Engineer: The site on our target, a YCII-related domain-containing protein from Boletales, mixes small nonpolar side chains with charged ones along a helix and its neighboring loops. How does a binder cover the greasy patches without stranding a charge away from water? Ours is an 81-residue minibinder.

The target sequence is: MSANSELSKFVVWAPDCTDEGALARRLAVRSSHLENANMLSKQGIVRTAGGVLTPDSADAAPSHRKFFGSCLIFEADSLEAVRQHVEEDVYYKTGVWDKEKLLILPILIATGLPPVVPS

The starting binder is: GVSRADLRRFLRKQAREANIDEEDFEQLHEWEYERIQRKGITQEDFERILAELEKTGAESPAEKLIAFQKIVAKVAAEKNQ

Structure prediction before any mutation:
């Protein structure tokens, strides 16, 4: 329960590692990552999220998509709270995300966010 | 080269235990097969890789897949000496 009813929003920009094994690692743990992201979404913590694709993947069938990384919008009391969620993510723990390139930044949302859907 | 069926069998076992869906599994299988072929991994090398994987003590399916990838890279690097 937040003592401040006005929660801040943060963008997480998480490029994937670029080594030859990175895609295989992502696919190996993707179901666990999505389960956690969905749980946080139902709690109103992850407000929207997605896999970021390379430009040539935009219209590709799912079997031909290539990931560049992840992008998430969090709503939380602090940057430290967001960092904890990020560091608990299986993509962080297993080296899917490049820890050296990962950014967590506050963001001012100009056009709104999807509503939180409890179910 | 490596038997496509043997690689698929190994990957399918891990995919089931990790709840990897069929679409992701097919992508994983194609990606790994192409990588292994590109690196010149022979069937003998593949059997060595699986034996080394068992020695790592990796427990979860994801840990096994990650360790497999690392051992493949190590064996490939040794062949390019």
């Amino acid at each position: 329960m937040s003592a401040n009813s006005e929660l801040s929003k943060f963008v997480v920009w998480a490029p994937d590692c670029t080594d030859e094994g990175a895609l295989a690692r992502r696919l190996a743990v993707r179901s666990s990552h999505l389960e956690n992201a969905n749980m946080l979404s139902k709690q109103g913590i992850v407000r929207t999220a997605g896999g970021v694709l390379t430009p040539d993947s935009a219209d590709a069938a799912p079997s031909h998509r290539k990931f560049f990384g992840s992008c998430l919008i969090f709503e939380a009391d602090s940057l430290e709270a967001v960092r904890q969620h990020v560091e608990e993510d299986v993509y962080y723990k297993t080296g899917v995300w490049d820890k050296e390139k990962l950014l967590i930044l506050p963001i001012l949302i100009a056009t709104g966010l999807p509503p939180v859907v409890p179910s | 080269g490596v038997s496509r069926a043997d690689l698929r069998r190994f990957l399918r076992k891990q995919a089931r235990e990790a709840n990897i869906d069929e679409e992701d599994f097919e992508q994983l299988h194609e990606w790994e097969y192409e990588r292994i072929q590109r690196k010149g991994i022979t069937q003998e090398d593949f059997e060595r890789i699986l034996a080394e994987l068992e020695k790592t003590g990796a427990e979860s399916p994801a840990e096994k897949l990650i360790a497999f990838q690392k051992i493949v890279a190590k064996v490939a690097a040794e062949k390019n000496q």

Analyst: Every structure and binding outcome here is a computational estimate, and none has been measured. Each mutant is compared with the parent sequence, meaning the best design so far.

Engineer: Is predicted binding enhanced by the binder substitutions D24Q and R35K?

Analyst: No, it is diminished. In the parent's second helix, Asp24 forms a salt bridge with target Arg30, and Arg35 rests against target Glu20. The mutant has no reliable modelled placement. Losing the charge pair may hurt, but the two substitutions cannot be separated.

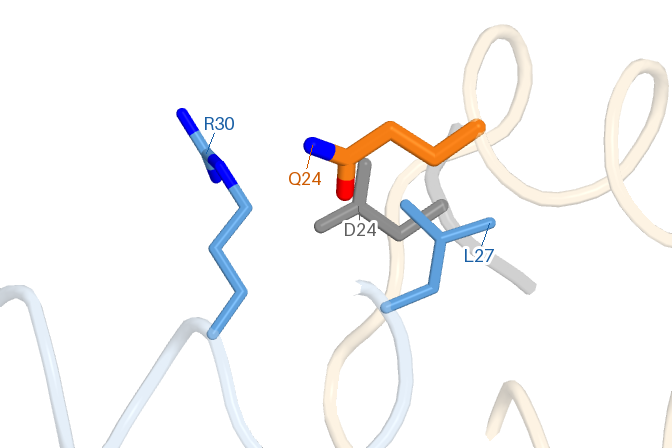
D24Q near target Leu27 and Arg30, with the old side chain gray, the new one orange and target residues blue. In every panel, a dashed line is a polar contact in that particular model; only those that persist from model to model count as bonds in the text.

Engineer: My colleague expects I20T to bind more poorly than the parent. Is that so?

Analyst: No, predicted binding is comparable, so the parent stays. Binder Ile20, in a loop, lies against target Ala28, whereas threonine hydrogen-bonds to that residue's backbone. Binder Asn19 gains a backbone hydrogen bond to target Ser31, but binder Leu65 and Gln69 lose packing. The gains and losses may cancel.

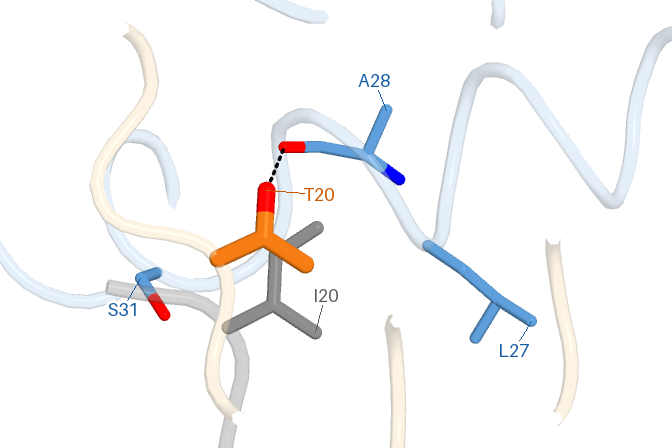
I20T beside target Leu27, Ala28 and Ser31.

Engineer: Does the mutant with L28R and A62E still hold onto the target as well as before?

Analyst: No, it is expected to hold on less well. Binder Leu28 sits against target Ala24, and binder Ala62 grazes target Ala28 and Val29. No dependable complex emerges once both are charged, plausibly because these nonpolar partners cannot replace the water that charges give up.

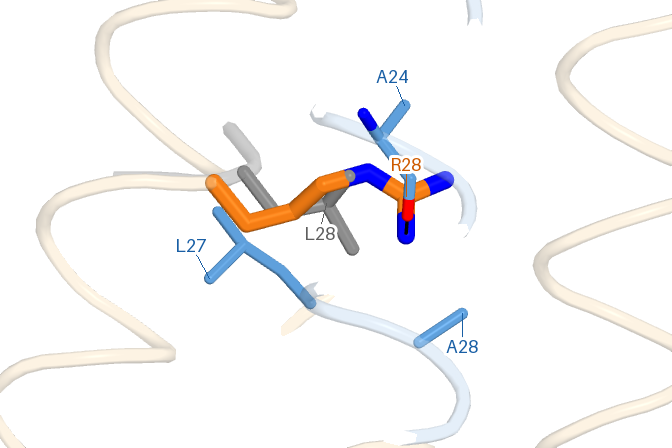
L28R beside target Ala24, Leu27 and Ala28.

Engineer: Describe how I66L binds compared with the parent.

Analyst: It is predicted to bind more weakly. Ile66, in the binder's fourth helix, contacts target Arg25 and Thr94, while the leucine mutant cannot be placed with confidence. Leucine has the same size but branches farther from the backbone, so shape probably matters here.

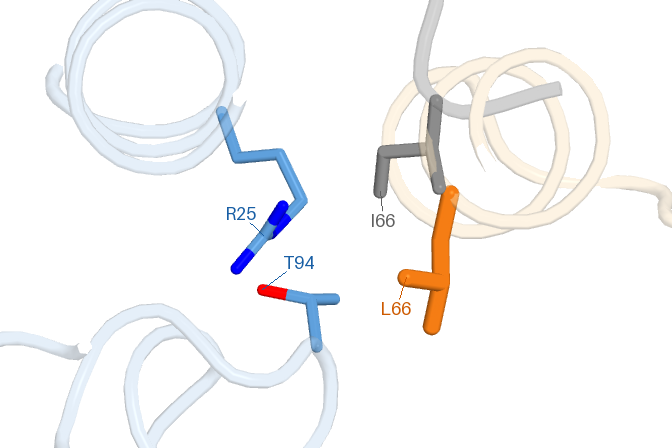
I66L beside target Arg25 and Thr94.

Engineer: True or false: I20T with L65F would outperform the parent.

Analyst: True, by prediction, and this becomes the parent sequence. Binder Leu65 reaches only target Ala28, while phenylalanine spreads across target Ala24, Arg25 and Ala28. Binder Thr20 and Asn19 make their hydrogen bonds again, and binder Gln69 now bonds to target Arg25 and the Gly21 backbone. Since I20T alone ties, the ring appears to contribute, perhaps because alanines leave room for a broad side chain.

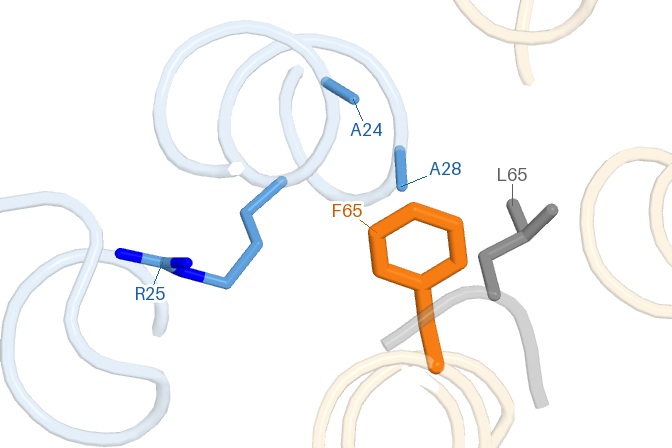
L65F beside target Ala24, Arg25 and Ala28.

Engineer: Is binding enhanced by the reversal T20I?

Analyst: No, computed binding is diminished. Isoleucine trades the hydrogen bond to the target's Ala28 backbone for packing, and binder Asn19 loses its bond to target Ser31. Threonine therefore helps when binder Phe65 is present, possibly by positioning the loop.

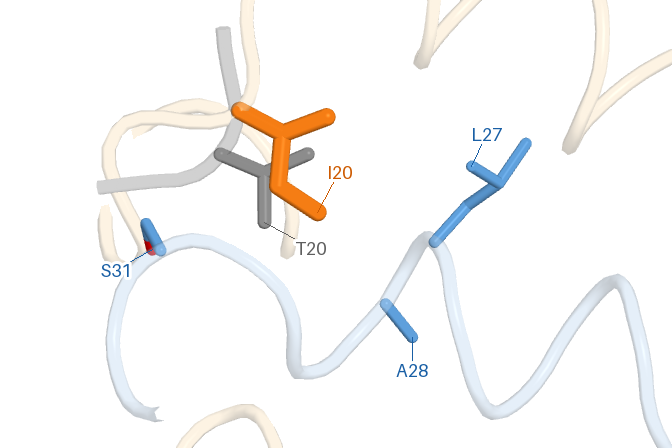
T20I beside target Leu27, Ala28 and Ser31.

Engineer: My colleague thinks T20L with D24Y binds more poorly. What is your opinion?

Analyst: The predictions agree with your colleague. Binder Leu20 only brushes target Leu27 and lacks threonine's hydrogen bond. Binder Tyr24 touches target Leu27, Arg30 and Ser63 but gives up the salt bridge to Arg30. The added bulk seems not to repay the lost polar contacts.

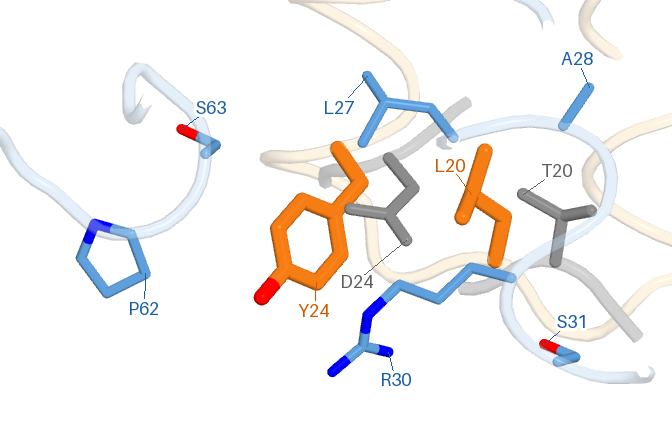
D24Y and T20L near target Leu27, Ala28, Arg30, Ser31, Pro62 and Ser63.

Engineer: Does I66V still hold on as well as before?

Analyst: Yes, and even better in the model, so it joins the parent sequence. Valine keeps the contact with target Thr94 and drops the one with target Arg25. Like isoleucine, and unlike leucine, it branches right beside the backbone, suggesting that this position suits a compact, beta-branched side chain.

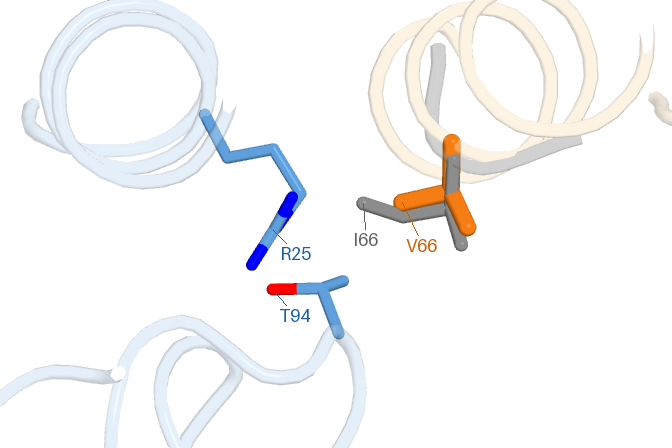
I66V beside target Arg25 and Thr94.

Engineer: Describe how R35M with F65L compares with the parent.

Analyst: Its modelled binding is weaker. Binder Met35 still lies against target Glu20, but binder Leu65 touches only target Arg25, losing target Ala24 and Ala28. The missing ring is a likely cause, though removing a positive charge near that glutamate may also count.

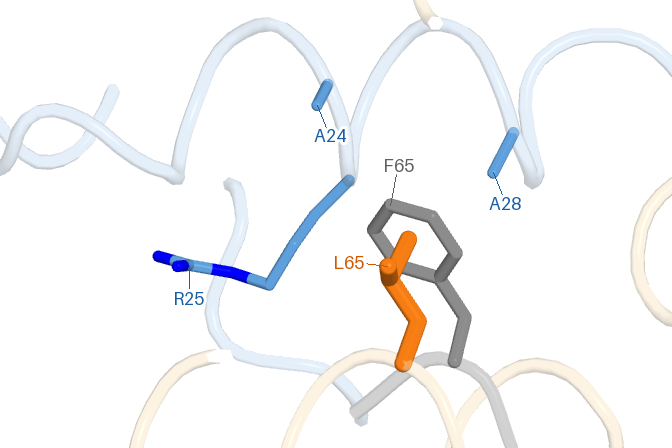
F65L beside target Ala24, Arg25 and Ala28.

Engineer: True or false: W31M with Q69R would outperform the parent.

Analyst: False, it is predicted to underperform badly. Binder Trp31 covers target Leu23, Ala24 and Leu27, and binder Gln69 hydrogen-bonds to target Gly21 and Arg25. The mutant has no trustworthy bound arrangement. An arginine beside target Arg25 might be repelled, but either substitution could be responsible.

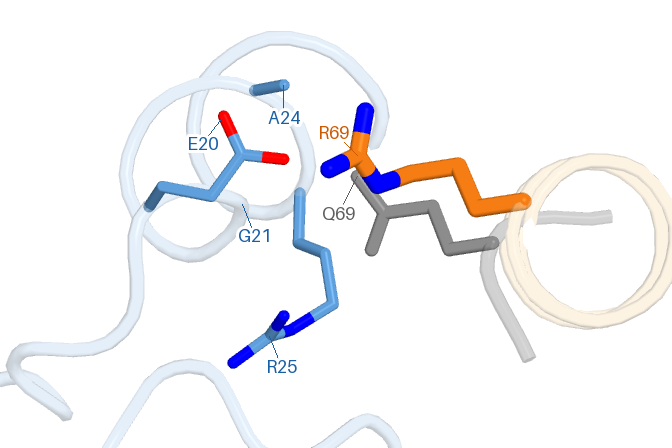
Q69R near target Glu20, Gly21, Ala24 and Arg25.

Engineer: Is binding enhanced by Q27R?

Analyst: No, it is essentially unaltered in the prediction, and the parent stays. Binder Gln27 leans on target Leu27. Arginine keeps that contact, reaches target Ser63 and His64, and bonds to the backbone of target Ser63 and Arg65. The cost of immobilizing a long side chain may offset these additions.

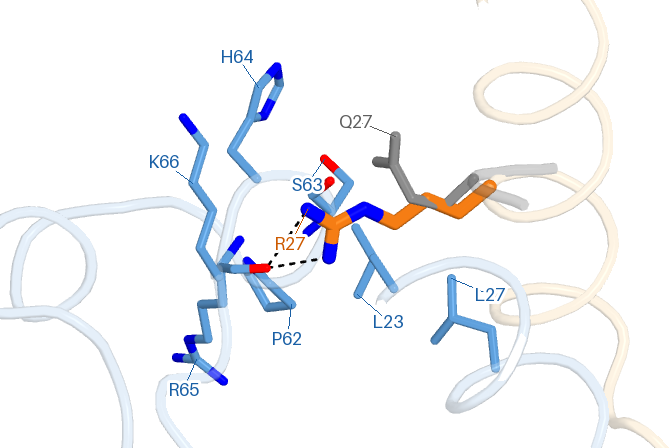
Q27R near target Leu27, Ser63, His64 and Arg65.

Engineer: Does R38D with A62V bind more poorly, as my colleague suspects?

Analyst: Yes, far more poorly, as computed. Binder Arg38 forms a salt bridge with target Glu20, whereas aspartate has the same charge as that glutamate and finds no stable partner. Binder Val62 adds target Val90 and Thr94 to alanine's contact with target Val29. That extra packing either fails to compensate or is itself unfavorable.

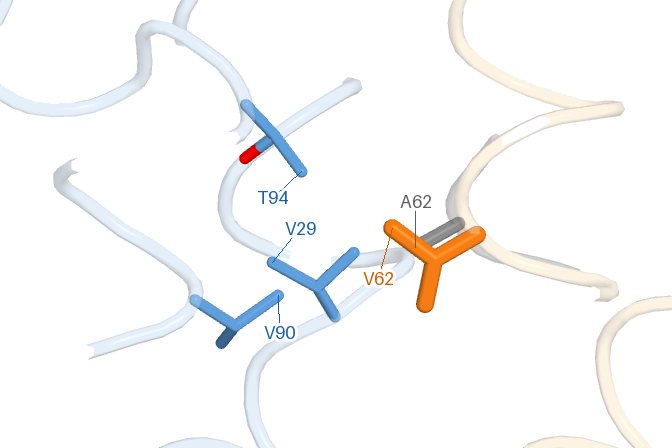
A62V beside target Val29, Val90 and Thr94.

Engineer: Does N19H with A62V hold on as well as the parent?

Analyst: No, its predicted hold is far weaker. Binder His19 merely skims target Ser31, losing the backbone hydrogen bond, while binder Val62 contacts target Val29 as alanine does. Both mutants carrying A62V fare badly, which casts suspicion on valine without isolating it.

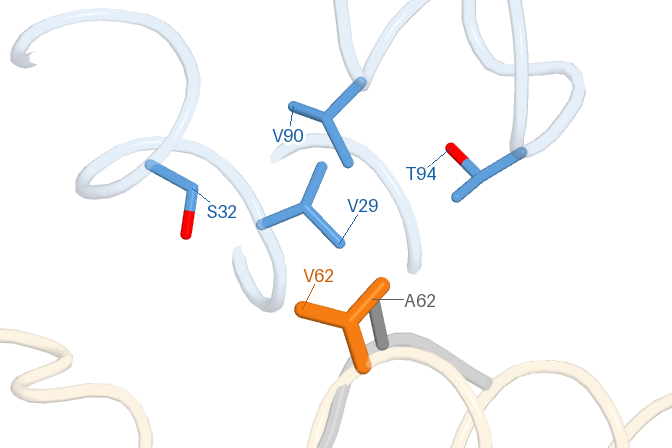
A62V near target Val29, Ser32, Val90 and Thr94.

Engineer: Describe how L28F with A62M binds relative to the parent.

Analyst: It is expected to bind far more weakly. Binder Leu28 nestles among target Ala24, Leu27 and Ala28, and binder Ala62 meets target Val29. With both enlarged, no convincing complex is modelled. The replacements are still nonpolar, so crowding is a reasonable guess.

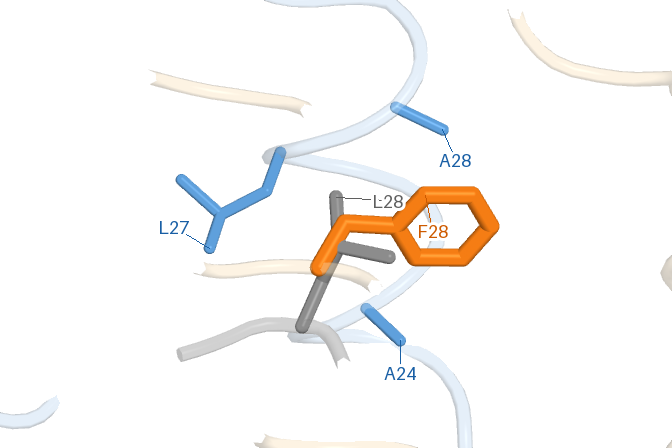
L28F beside target Ala24, Leu27 and Ala28.

Engineer: True or false: E23Q with F65I would outperform the parent.

Analyst: False, the prediction puts it far behind. Binder Glu23 only grazes target Pro62 and Ser63, and glutamine makes no lasting contact. Binder Ile65 keeps target Arg25 but loses both target alanines, as leucine does. That again points toward the ring, although E23Q may share the blame.

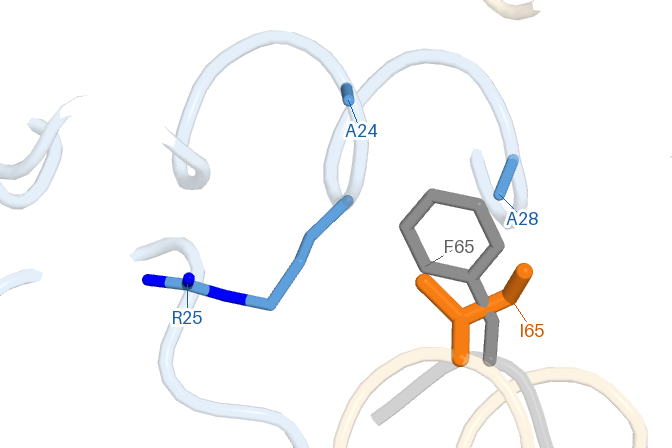
F65I beside target Ala24, Arg25 and Ala28.

Engineer: Is binding enhanced by Q14L?

Analyst: No, predicted binding is diminished. Neither glutamine nor leucine at this position in the binder's first helix touches the target consistently, so the contacts do not explain the result.

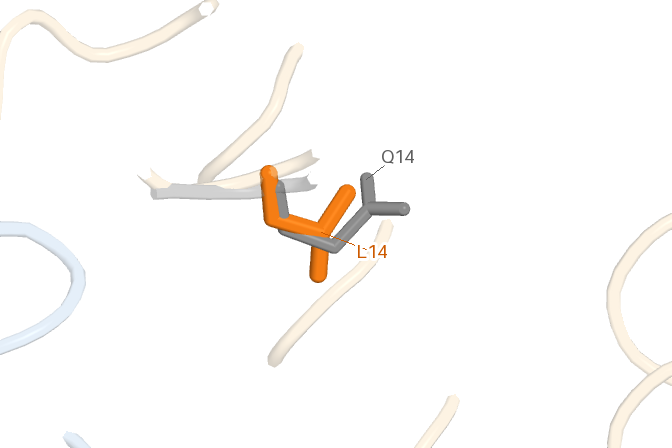
Q14L, with no target residue close enough to be drawn.

Engineer: My colleague believes Q27N with R35T binds more poorly. Do you agree?

Analyst: Yes, as modelled. Binder Asn27 touches target Ser63 instead of Leu27, and binder Thr35 scarcely reaches target Glu20. Binder Asn19 also loses its bond to target Ser31. Both replacements are shorter, so lost reach may be the trouble.

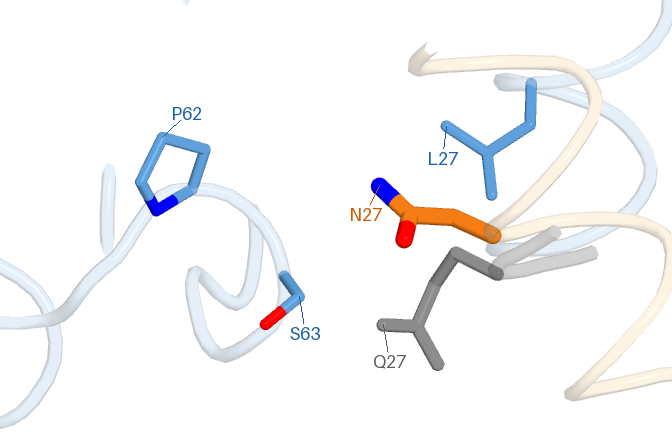
Q27N near target Leu27, Pro62 and Ser63.

Engineer: Does A18G with W31E still hold on as well as before?

Analyst: Yes, and it is predicted to hold even better, making it the new parent sequence. Binder Glu31 keeps tryptophan's contact with target Leu23, gives up target Ala24 and Leu27, and forms a salt bridge with target Lys66. Binder Gln27 gains a bond to the target's Arg65 backbone. Binder position 18 makes only glancing contact either way, so the charge pair is the more visible explanation, but glycine's flexibility could contribute.

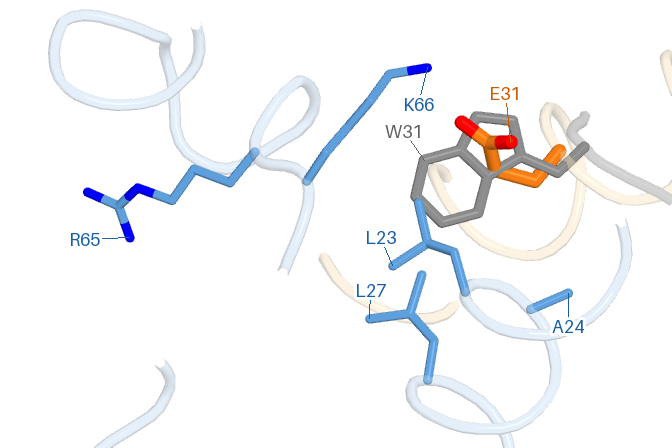
W31E near target Leu23, Ala24, Leu27, Arg65 and Lys66.

Engineer: Describe how A73E binds compared with the parent.

Analyst: Its computed binding is about the same, so the parent stays. Neither alanine nor glutamate at binder position 73 makes a persistent target contact, which fits the lack of effect.

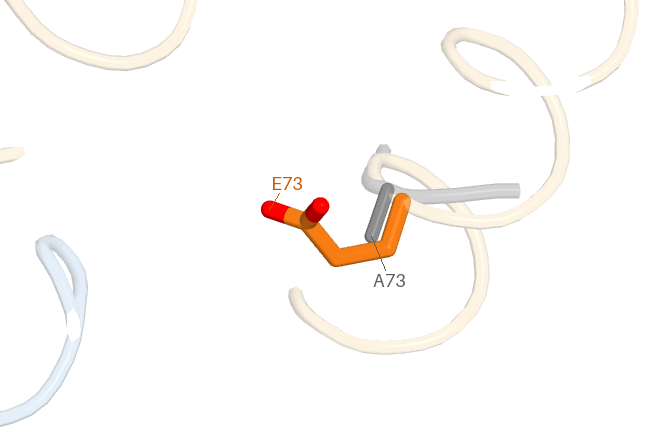
A73E, with no target residue close enough to be drawn.

Engineer: Which design is best overall?

Analyst: The one carrying A18G, I20T, W31E, L65F and I66V. It is predicted to bind far better than the starting design, with a confidently modelled interface.

Its sequence is: GVSRADLRRFLRKQAREGNTDEEDFEQLHEEEYERIQRKGITQEDFERILAELEKTGAESPAEKFVAFQKIVAKVAAEKNQ

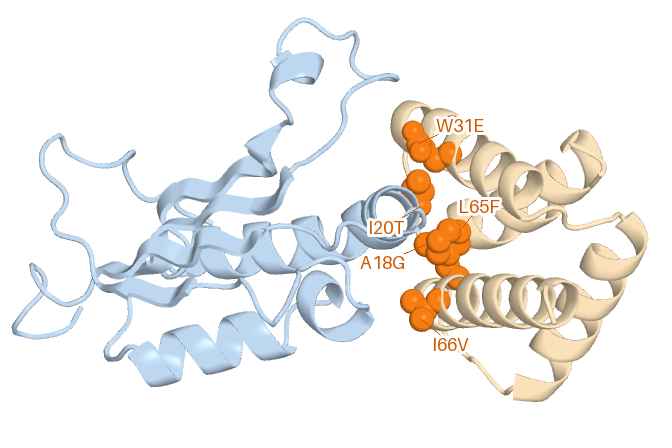
The whole final complex, with the target pale blue, the binder pale orange and side chains that differ from the start as orange spheres.

Engineer: So what does this target want from a binder?

Analyst: The predictions favor a closely fitted nonpolar center, supplied by the binder's second and fourth helices. Binder Leu28 covers target Ala24, Leu27 and Ala28, and the aromatic binder Phe65 spans target Ala24, Arg25 and Ala28. The binder's small Ala62 meets target Val29, and its beta-branched Val66 meets target Thr94.

Around that center they favor complementary charges: binder Asp21 and Asp24 for target Arg30, binder Glu31 for target Lys66, and binder Arg38, with Arg35 alongside, for target Glu20. Hydrogen bonds run from binder Asn19 to target Ser31, from binder Gln27 to target Arg65, and from binder Gln69 to target Gly21 and Arg25. Threonine is preferred at binder position 20 once Phe65 is present.

In the binder, the predictions argue against leucine at 14 or 66. Less certainly, because these substitutions come in pairs, they also argue against charge or extra bulk at 28 and 62, an aliphatic side chain at 65, and giving up the salt bridges at 24 and 38.